Student: How does a nanobody grip a mostly helical surface where charges of both signs lie among nonpolar patches? That is the problem posed by this nucleotidyltransferase from Bacteria candidate phyla.

The target sequence is: MNNALESITDDFNKALNRLSEALELAPTRIHKDATIQRFEFCFELSWKTIKLFLNNQGIECKSPRDCFRRAADYGLIDNPARWFDFLDARNLIAHTYNIKTADKIYKKAAIFRKNAQKLLNELKEQ

The starting nanobody is: EVQLVESGGGLVQPGGSLRLSCVGSGRTSSIFIMGWYRQAPGQEPEFLARISFLGRTYYADSVKGRFTISRDLAKSTVYLQMDYLKPEDTAVYYCNAYVVSEDPDAWGQGTQVTVSS

Structure prediction before any mutation:
Amino acid sequence: MNNALESITDDFNKALNRLSEALELAPTRIHKDATIQRFEFCFELSWKTIKLFLNNQGIECKSPRDCFRRAADYGLIDNPARWFDFLDARNLIAHTYNIKTADKIYKKAAIFRKNAQKLLNELKEQ
Amino acid sequence: EVQLVESGGGLVQPGGSLRLSCVGSGRTSSIFIMGWYRQAPGQEPEFLARISFLGRTYYADSVKGRFTISRDLAKSTVYLQMDYLKPEDTAVYYCNAYVVSEDPDAWGQGTQVTVSS
């Protein structure tokens, strides 16, 4: 149980480092595309890590939205509405992929990185 | 590291079909996304298709309905089925993979597709 949480938290950390690297590159189409893919991957790890953490505390959540709400109640994040915006950005990837949508998601990925780093730091302190 | 090798390119008439393959080797367990890009001379690389780590497929508008991406996880292989090919599809086609480890993301050497009568 603690080993599983440590493992997924480590995966989240590594994924977030790779997202940060992508965001530091010049914003070419290729680099933005890489950033978007790493955003989607980090986003999935973020709520799954929250889910596992909360489950270890006896709290169940079954969806990204529910997990962010409960994470805010627990004190892991300070603003669930911002995380709902990240969820909307992730869902936009699933509907269509074009230049306009990609640019929108790219901008959200930079904001997400900062918030995901705060979450990761909070998880490590537990 | 991960290495990628594309195959299946060649010369085809307009309206024809080709199937590209991309085989991964090395540390393939670190791959979380595989996809396809193309580049015509003097142009920027163009995204075509990818399969996400969740198994979702994504397509560029320019190829939606004509191209189909698929994968064989056991073989670390991704395919691009290209139907109703047009002269503007002429390009070098590249496979890529994003990895979760500290290894570099991988790109193949490319395979030429030429659509000409």
């Amino acid at each position: 149980m603690n080993n599983a949480l440590e493992s997924i938290t480590d995966d989240f950390n590594k994924a977030l480092n790779r997202l940060s690297e992508a965001l530091e590159l010049a914003p070419t189409r290729i680099h933005k595309d890489a950033t978007i893919q790493r955003f989607e991957f980090c986003f999935e790890l973020s709520w799954k890590t929250i889910k596992l953490f909360l489950n270890n505390q006896g709290i169940e959540c079954k969806s990204p939205r529910d997990c962010f709400r409960r994470a805010a109640d627990y004190g892991l994040i300070d603003n669930p509405a911002r995380w709902f915006d990240f969820l909307d950005a992730r869902n936009l990837i699933a509907h269509t992929y074009n230049i306009k949508t990609a640019d929108k998601i790219y901008k959200k990925a930079a904001i997400f990185r900062k918030n995901a780093q705060k979450l990761l730091n909070e998880l490590k302190e537990q | 590291e991960v290495q990628l090798v594309e195959s299946g390119g060649g010369l085809v008439q307009p309206g024809g079909s080709l199937r590209l393959s991309c085989v991964g080797s090395g540390r393939t367990s670190s791959i979380f996304i595989m996809g396809w890009y193309r580049q015509a001379p003097g142009q920027e690389p163009e995204f075509l298709a990818r399969i996400s780590f969740l198994g979702r497929t994504y397509y560029a508008d320019s190829v939606k309905g004509r191209f189909t991406i698929s994968r064989d996880l056991a073989k670390s292989t991704v395919y691009l089925q290209m139907d109703y090919l047009k002269p503007e599809d002429t390009a070098v086609y590249y496979c890529n993979a994003y990895v979760v480890s500290e290894d570099p993301d991988a790109w193949g050497q490319g395979t030429q597709v030429t659509v000409s009568s």

Tutor: It has to cover the patches without stranding the charges. At the start, CDR3 lies against the target's R18, R38 and F41, CDR2 meets E40 and E44, and the framework covers I30 and Y97. Numbering is sequential along each chain, with no antibody scheme. All structures and binding changes here are computed, not measured in a laboratory.

Student: The first candidate swaps V to L at position 100 in CDR3, where valine rests on the target's F41. What happens?

Tutor: It is predicted to bind far more weakly. No reliable binding arrangement emerges, so there are no contacts to explain why.

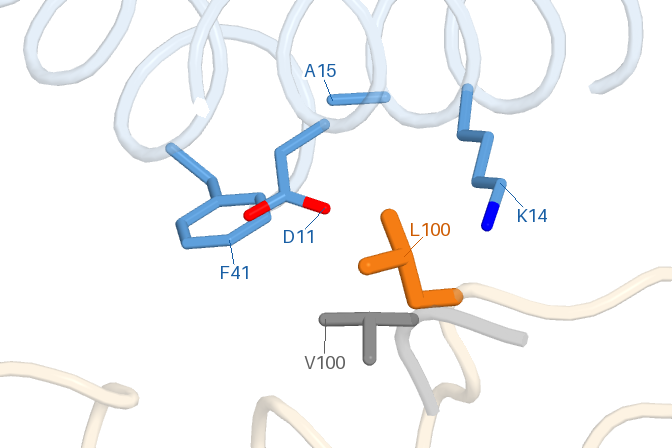
The swap V to L at position 100 near target D11, K14, A15 and F41, with the old side chain gray, the new one orange and target residues blue. These views use one predicted model apiece and draw its polar contacts as dashes; the discussion ignores those that don't recur across predictions.

Student: From the start again, take F to D at position 53, V to P at 100 and D to E at 103. The old residues touch, respectively, the target's E40, F41 and E44; F41; and R18 through a backbone hydrogen bond.

Tutor: The predicted effect is strongly negative, again with no dependable placement. Proline might distort CDR3, but the three swaps cannot be separated.

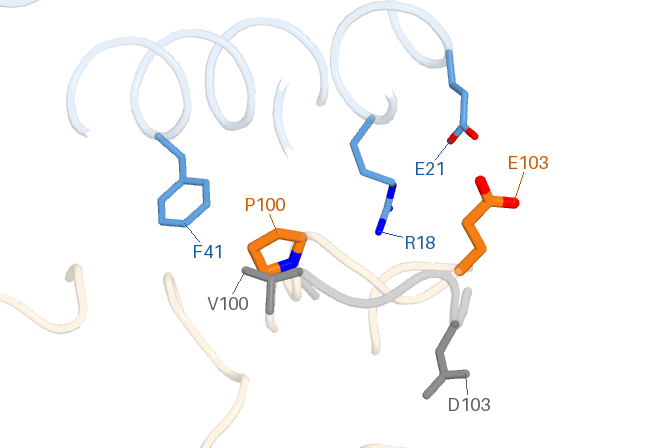
V to P at position 100 and D to E at 103, with target R18, E21 and F41.

Student: What about L to N at position 54, Y to F at 98 and V to L at 100? L54 touches the target's E44, V100 touches F41, and Y98 hydrogen-bonds to D33 while contacting A34 and Q37.

Tutor: The modelled interaction gets stronger, making this the best design so far. N54 only grazes the target, F98 lies against its R18, R38 and F41, and L100 reaches D11, K14 and A15 as well as F41. The binder's D61 also picks up target T96 and Y97. Losing the hydroxyl may let the ring settle elsewhere. Since leucine alone scores poorly, any benefit from it seems to depend on its companions.

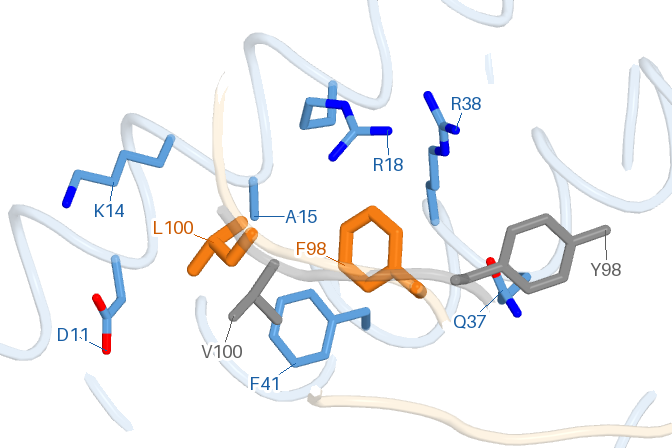
Y to F at position 98 and V to L at 100, with target residues including A15, R18, R38 and F41.

Student: Keeping those three, try Y to N at position 58 and L to V at 100. Y58 hydrogen-bonds to the target's E40 and covers I93 and A94, while L100 has that extended reach.

Tutor: Predicted binding weakens sharply. N58 makes only a hydrogen bond to the target's I93 backbone, V100 touches only F41, and the binder's D61 loses its hold. Both swaps shrink the nonpolar contact, a plausible cause.

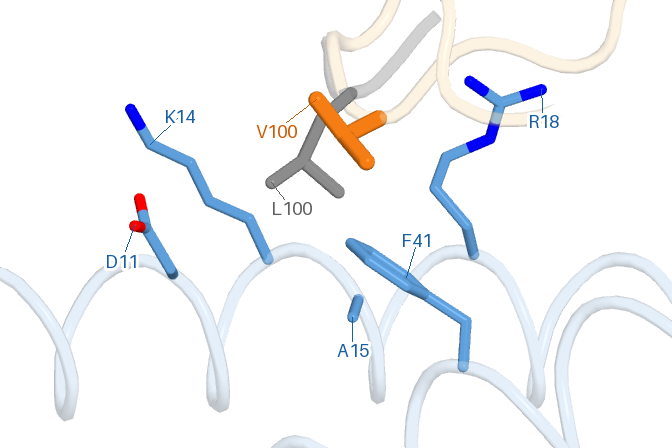
L to V at position 100, with target D11, K14, A15, R18 and F41.

Student: Next come N to D at position 54, R to H at 56 and F to L at 98. N54 grazes the target's E44 and K48, R56 sits near its like-charged R90, and F98 contacts R18, R38 and F41.

Tutor: This candidate is predicted to bind more weakly. Neither D54 nor H56 holds a steady contact, and L98 lies against target A34 and Q37 instead. Losing the flat ring may outweigh any relief from repulsion.

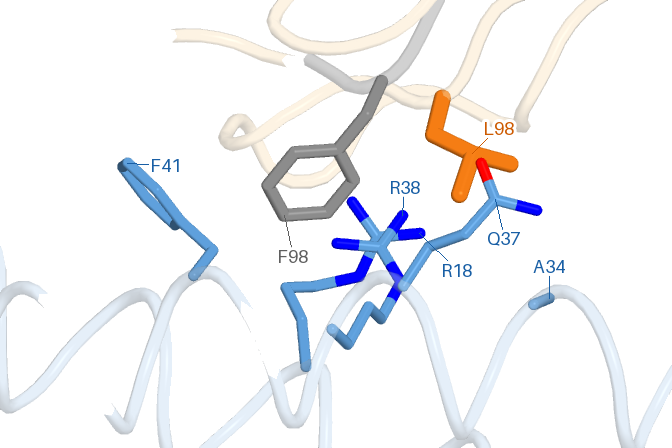
F to L at position 98, with target R18, A34, Q37, R38 and F41.

Student: And R to Q at position 50 alone? That CDR2 arginine leans on the target's Q37.

Tutor: The modelled interaction gets much weaker, and the complex has no trustworthy geometry. Glutamine is shorter and neutral, so perhaps reach or positive charge matters near the target's acidic E40.

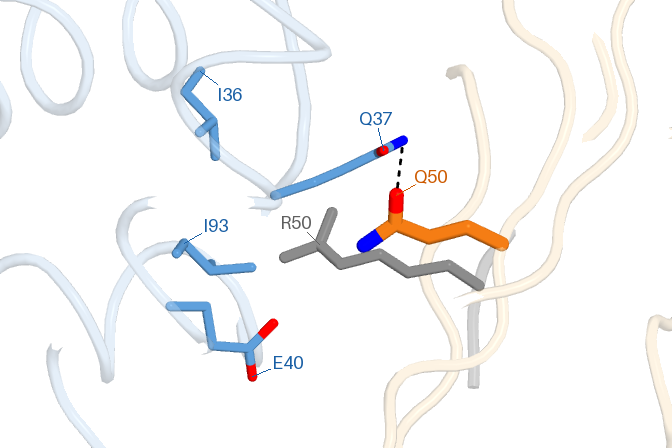
R to Q at position 50, with target I36, Q37, E40 and I93.

Student: Consider S to E at position 52, Y to G at 58 and L to Q at 100. S52 and Y58 both hydrogen-bond to the target's E40, and L100 spans D11, K14, A15 and F41.

Tutor: The predicted effect is negative. E52 puts a like charge beside target E40, G58 merely brushes Y97, and Q100 keeps only F41. Repulsion and lost packing could both contribute.

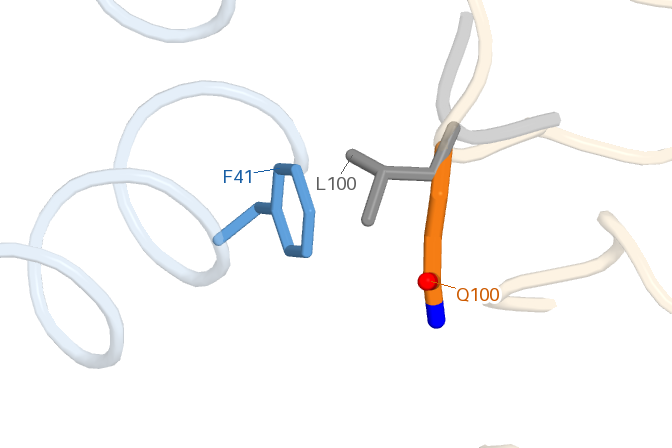
L to Q at position 100 beside target F41, with the old binder laid onto the new pose.

Student: What of Y to I at position 58 by itself? The tyrosine has that bond to the target's E40, plus packing against E40, I93 and A94.

Tutor: It is predicted to bind more tightly and becomes the best design so far. I58 gives up the hydrogen bond but keeps the packing and adds target Y97. Nonpolar fit seems to count for more here, consistent with the weaker candidates carrying asparagine or glycine.

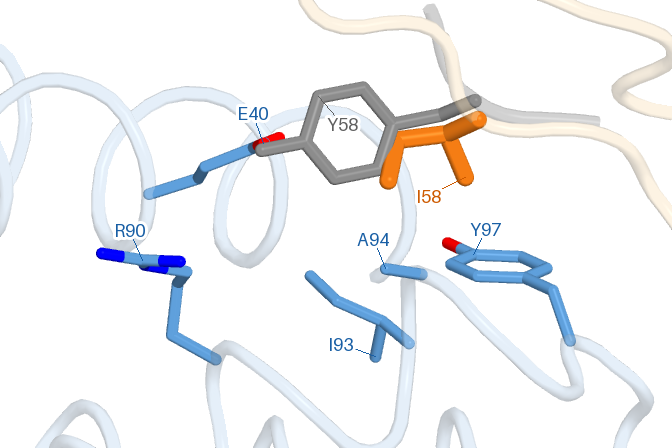
Y to I at position 58, with target E40, R90, I93, A94 and Y97.

Student: With I58 in place, we have V to A at position 99 and L to V at 100. Both old residues make backbone hydrogen bonds with the target's R18, and leucine also covers D11, K14, A15 and F41.

Tutor: Modelled binding falls a long way. A99 keeps its bond, but V100 retains only target F41. That suggests leucine's reach matters in this setting, although alanine could share the blame.

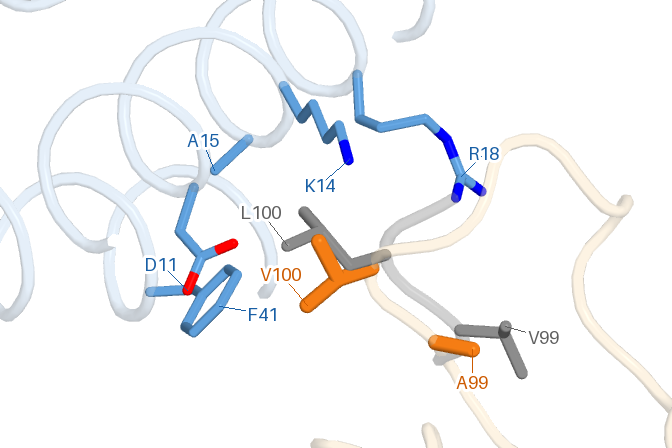
V to A at position 99 and L to V at 100, with target D11, K14, A15, R18 and F41.

Student: How about F to Y at position 53, whose ring now rests on the target's F41?

Tutor: The prediction is essentially unchanged, so the swap is not kept. Tyrosine makes the same contact, and its hydroxyl apparently adds nothing.

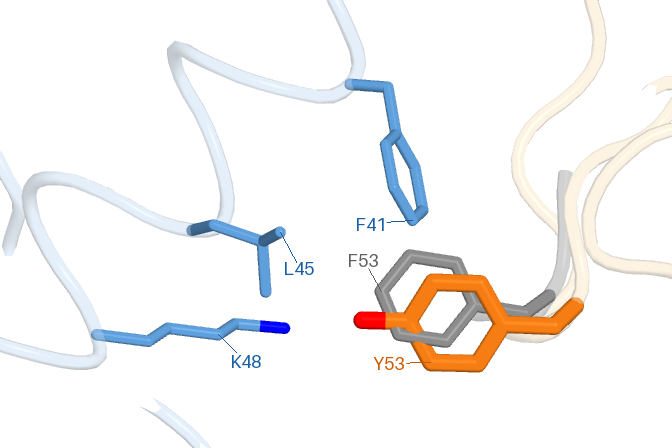
F to Y at position 53, with target F41, L45 and K48.

Student: In CDR1, F32 also touches the target's F41. What does F to V at position 32 do?

Tutor: Predicted binding stays about level, and the best design so far stands. V32 still reaches target F41, though the binder's I33 no longer does. A ring seems unnecessary here.

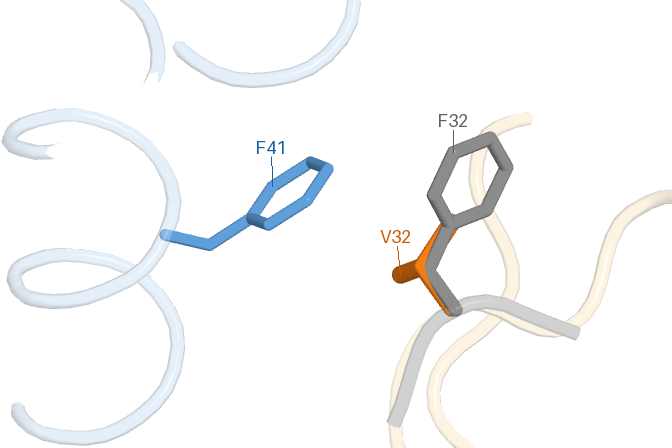
F to V at position 32, with target F41.

Student: Now take F to W at position 53, V to Y at 99 and L to E at 100. F53 contacts the target's F41, V99 bonds to R18, and L100 touches both, along with D11, K14 and A15.

Tutor: The predicted effect is large and negative. W53 touches target F41 and E44, but Y99 and E100 make no lasting contact, and the binder's F98 loses R18 and F41. Added bulk or charge may dislodge CDR3.

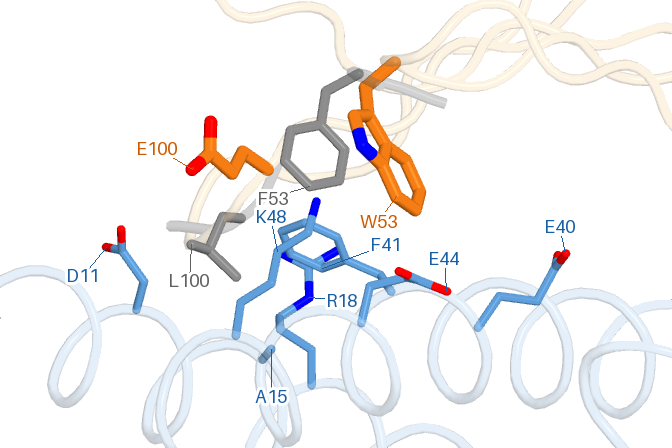
F to W at position 53 and L to E at 100, with target residues including D11, A15, R18, F41 and E44.

Student: What about R to K at position 50 with F to Y at 98? R50 touches the target's Q37 and forms a salt bridge with E40; F98 contacts R18, Q37, R38 and F41.

Tutor: The pair is predicted to bind much more weakly. K50 preserves both contacts, whereas Y98 lies against target A34, Q37 and R38, losing R18 and F41. That hints that the hydroxyl displaces the ring, but lysine is not cleared.

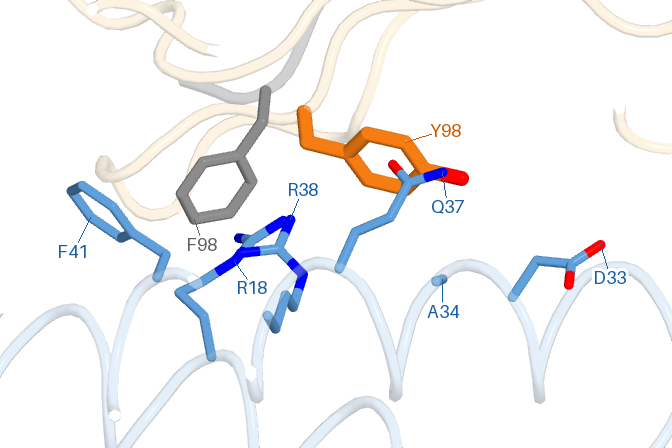
F to Y at position 98, with target R18, D33, A34, Q37, R38 and F41.

Student: And Y to F at position 59, which only skims the target's Y97?

Tutor: The modelled interaction hardly changes, so tyrosine stays. Phenylalanine is just as peripheral, suggesting that the hydroxyl contributes little.

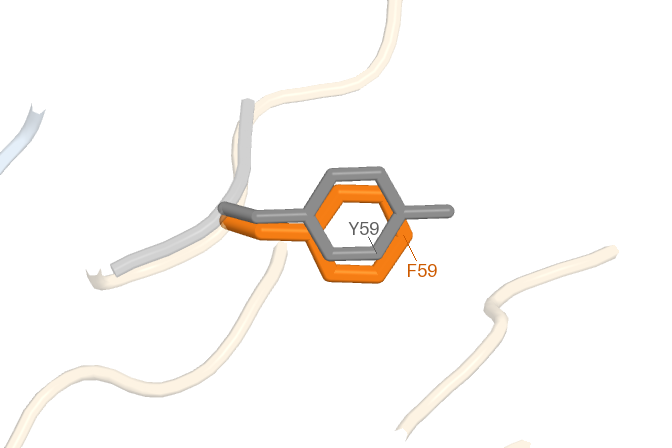
Y to F at position 59, with no target residue close enough to draw.

Student: Try P to W at position 104 and D to Q at 105. Proline grazes the target's R18, and aspartate forms a salt bridge with R38.

Tutor: Predicted binding drops steeply, leaving no credible arrangement to inspect. Removing the acid, adding a bulky ring, or both could be responsible.

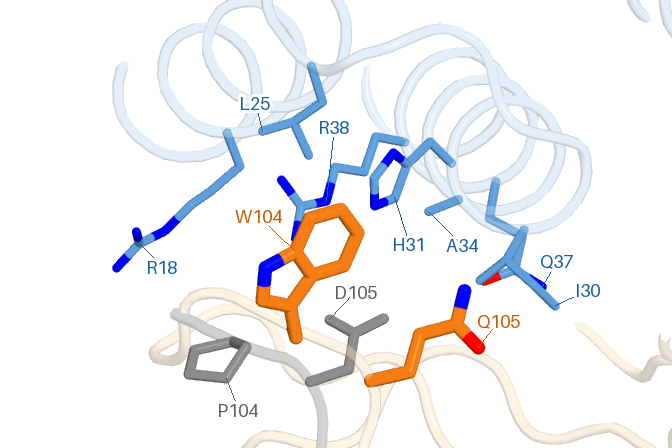
P to W at position 104 and D to Q at 105, with target residues including R18, I30, A34 and R38.

Student: What about F to D at position 53 with P to E at 104? F53 rests on the target's F41, and P104 just brushes R18.

Tutor: The modelled interaction gets stronger, and both swaps are kept. D53 has no persistent contact and E104 only skims target R18, so the contacts do not explain the gain. Longer-range attraction to the target's basic residues is one possibility.

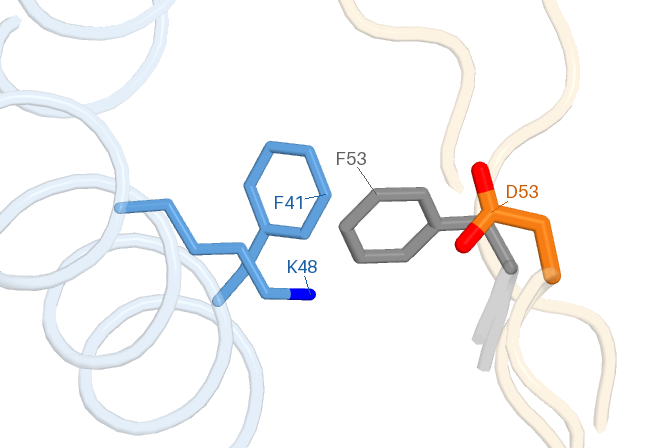
F to D at position 53, with target F41 and K48.

Student: Which design comes out best overall?

Tutor: That one, carrying D53, N54, I58, F98, L100 and E104. It is predicted to bind far more tightly than the start, with a confidently modelled interface.

Its sequence is: EVQLVESGGGLVQPGGSLRLSCVGSGRTSSIFIMGWYRQAPGQEPEFLARISDNGRTIYADSVKGRFTISRDLAKSTVYLQMDYLKPEDTAVYYCNAFVLSEDEDAWGQGTQVTVSS

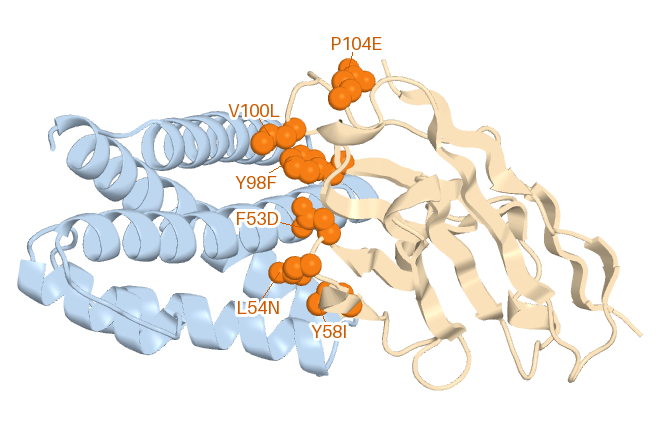
The whole final complex, with the target pale blue, the binder pale orange and side chains that differ from the start as orange spheres.

Student: So what does this target want from a binder?

Tutor: The predictions favor nonpolar packing flanked by complementary charges. In CDR3, that means phenylalanine at 98 against the target's R18, R38 and F41, together with leucine at 100 reaching toward A15, and an acid at 105 facing R18 and R38. In CDR2, they favor isoleucine at 58 on the target's I93, A94 and Y97, and arginine at 50 beside Q37 and E40. The framework covers target I30, while the binder's D61 hydrogen-bonds to the loop from T96 to N98.

Binder positions 32, 53 and 59 look more tolerant. The predictions argue against glutamine at 50 and against leucine at 100 as a lone swap in the starting design. With less certainty, because those swaps come in groups, they also disfavor an acid at 52, small or polar replacements at 58 and 100, and giving up F98 or the charge at 105.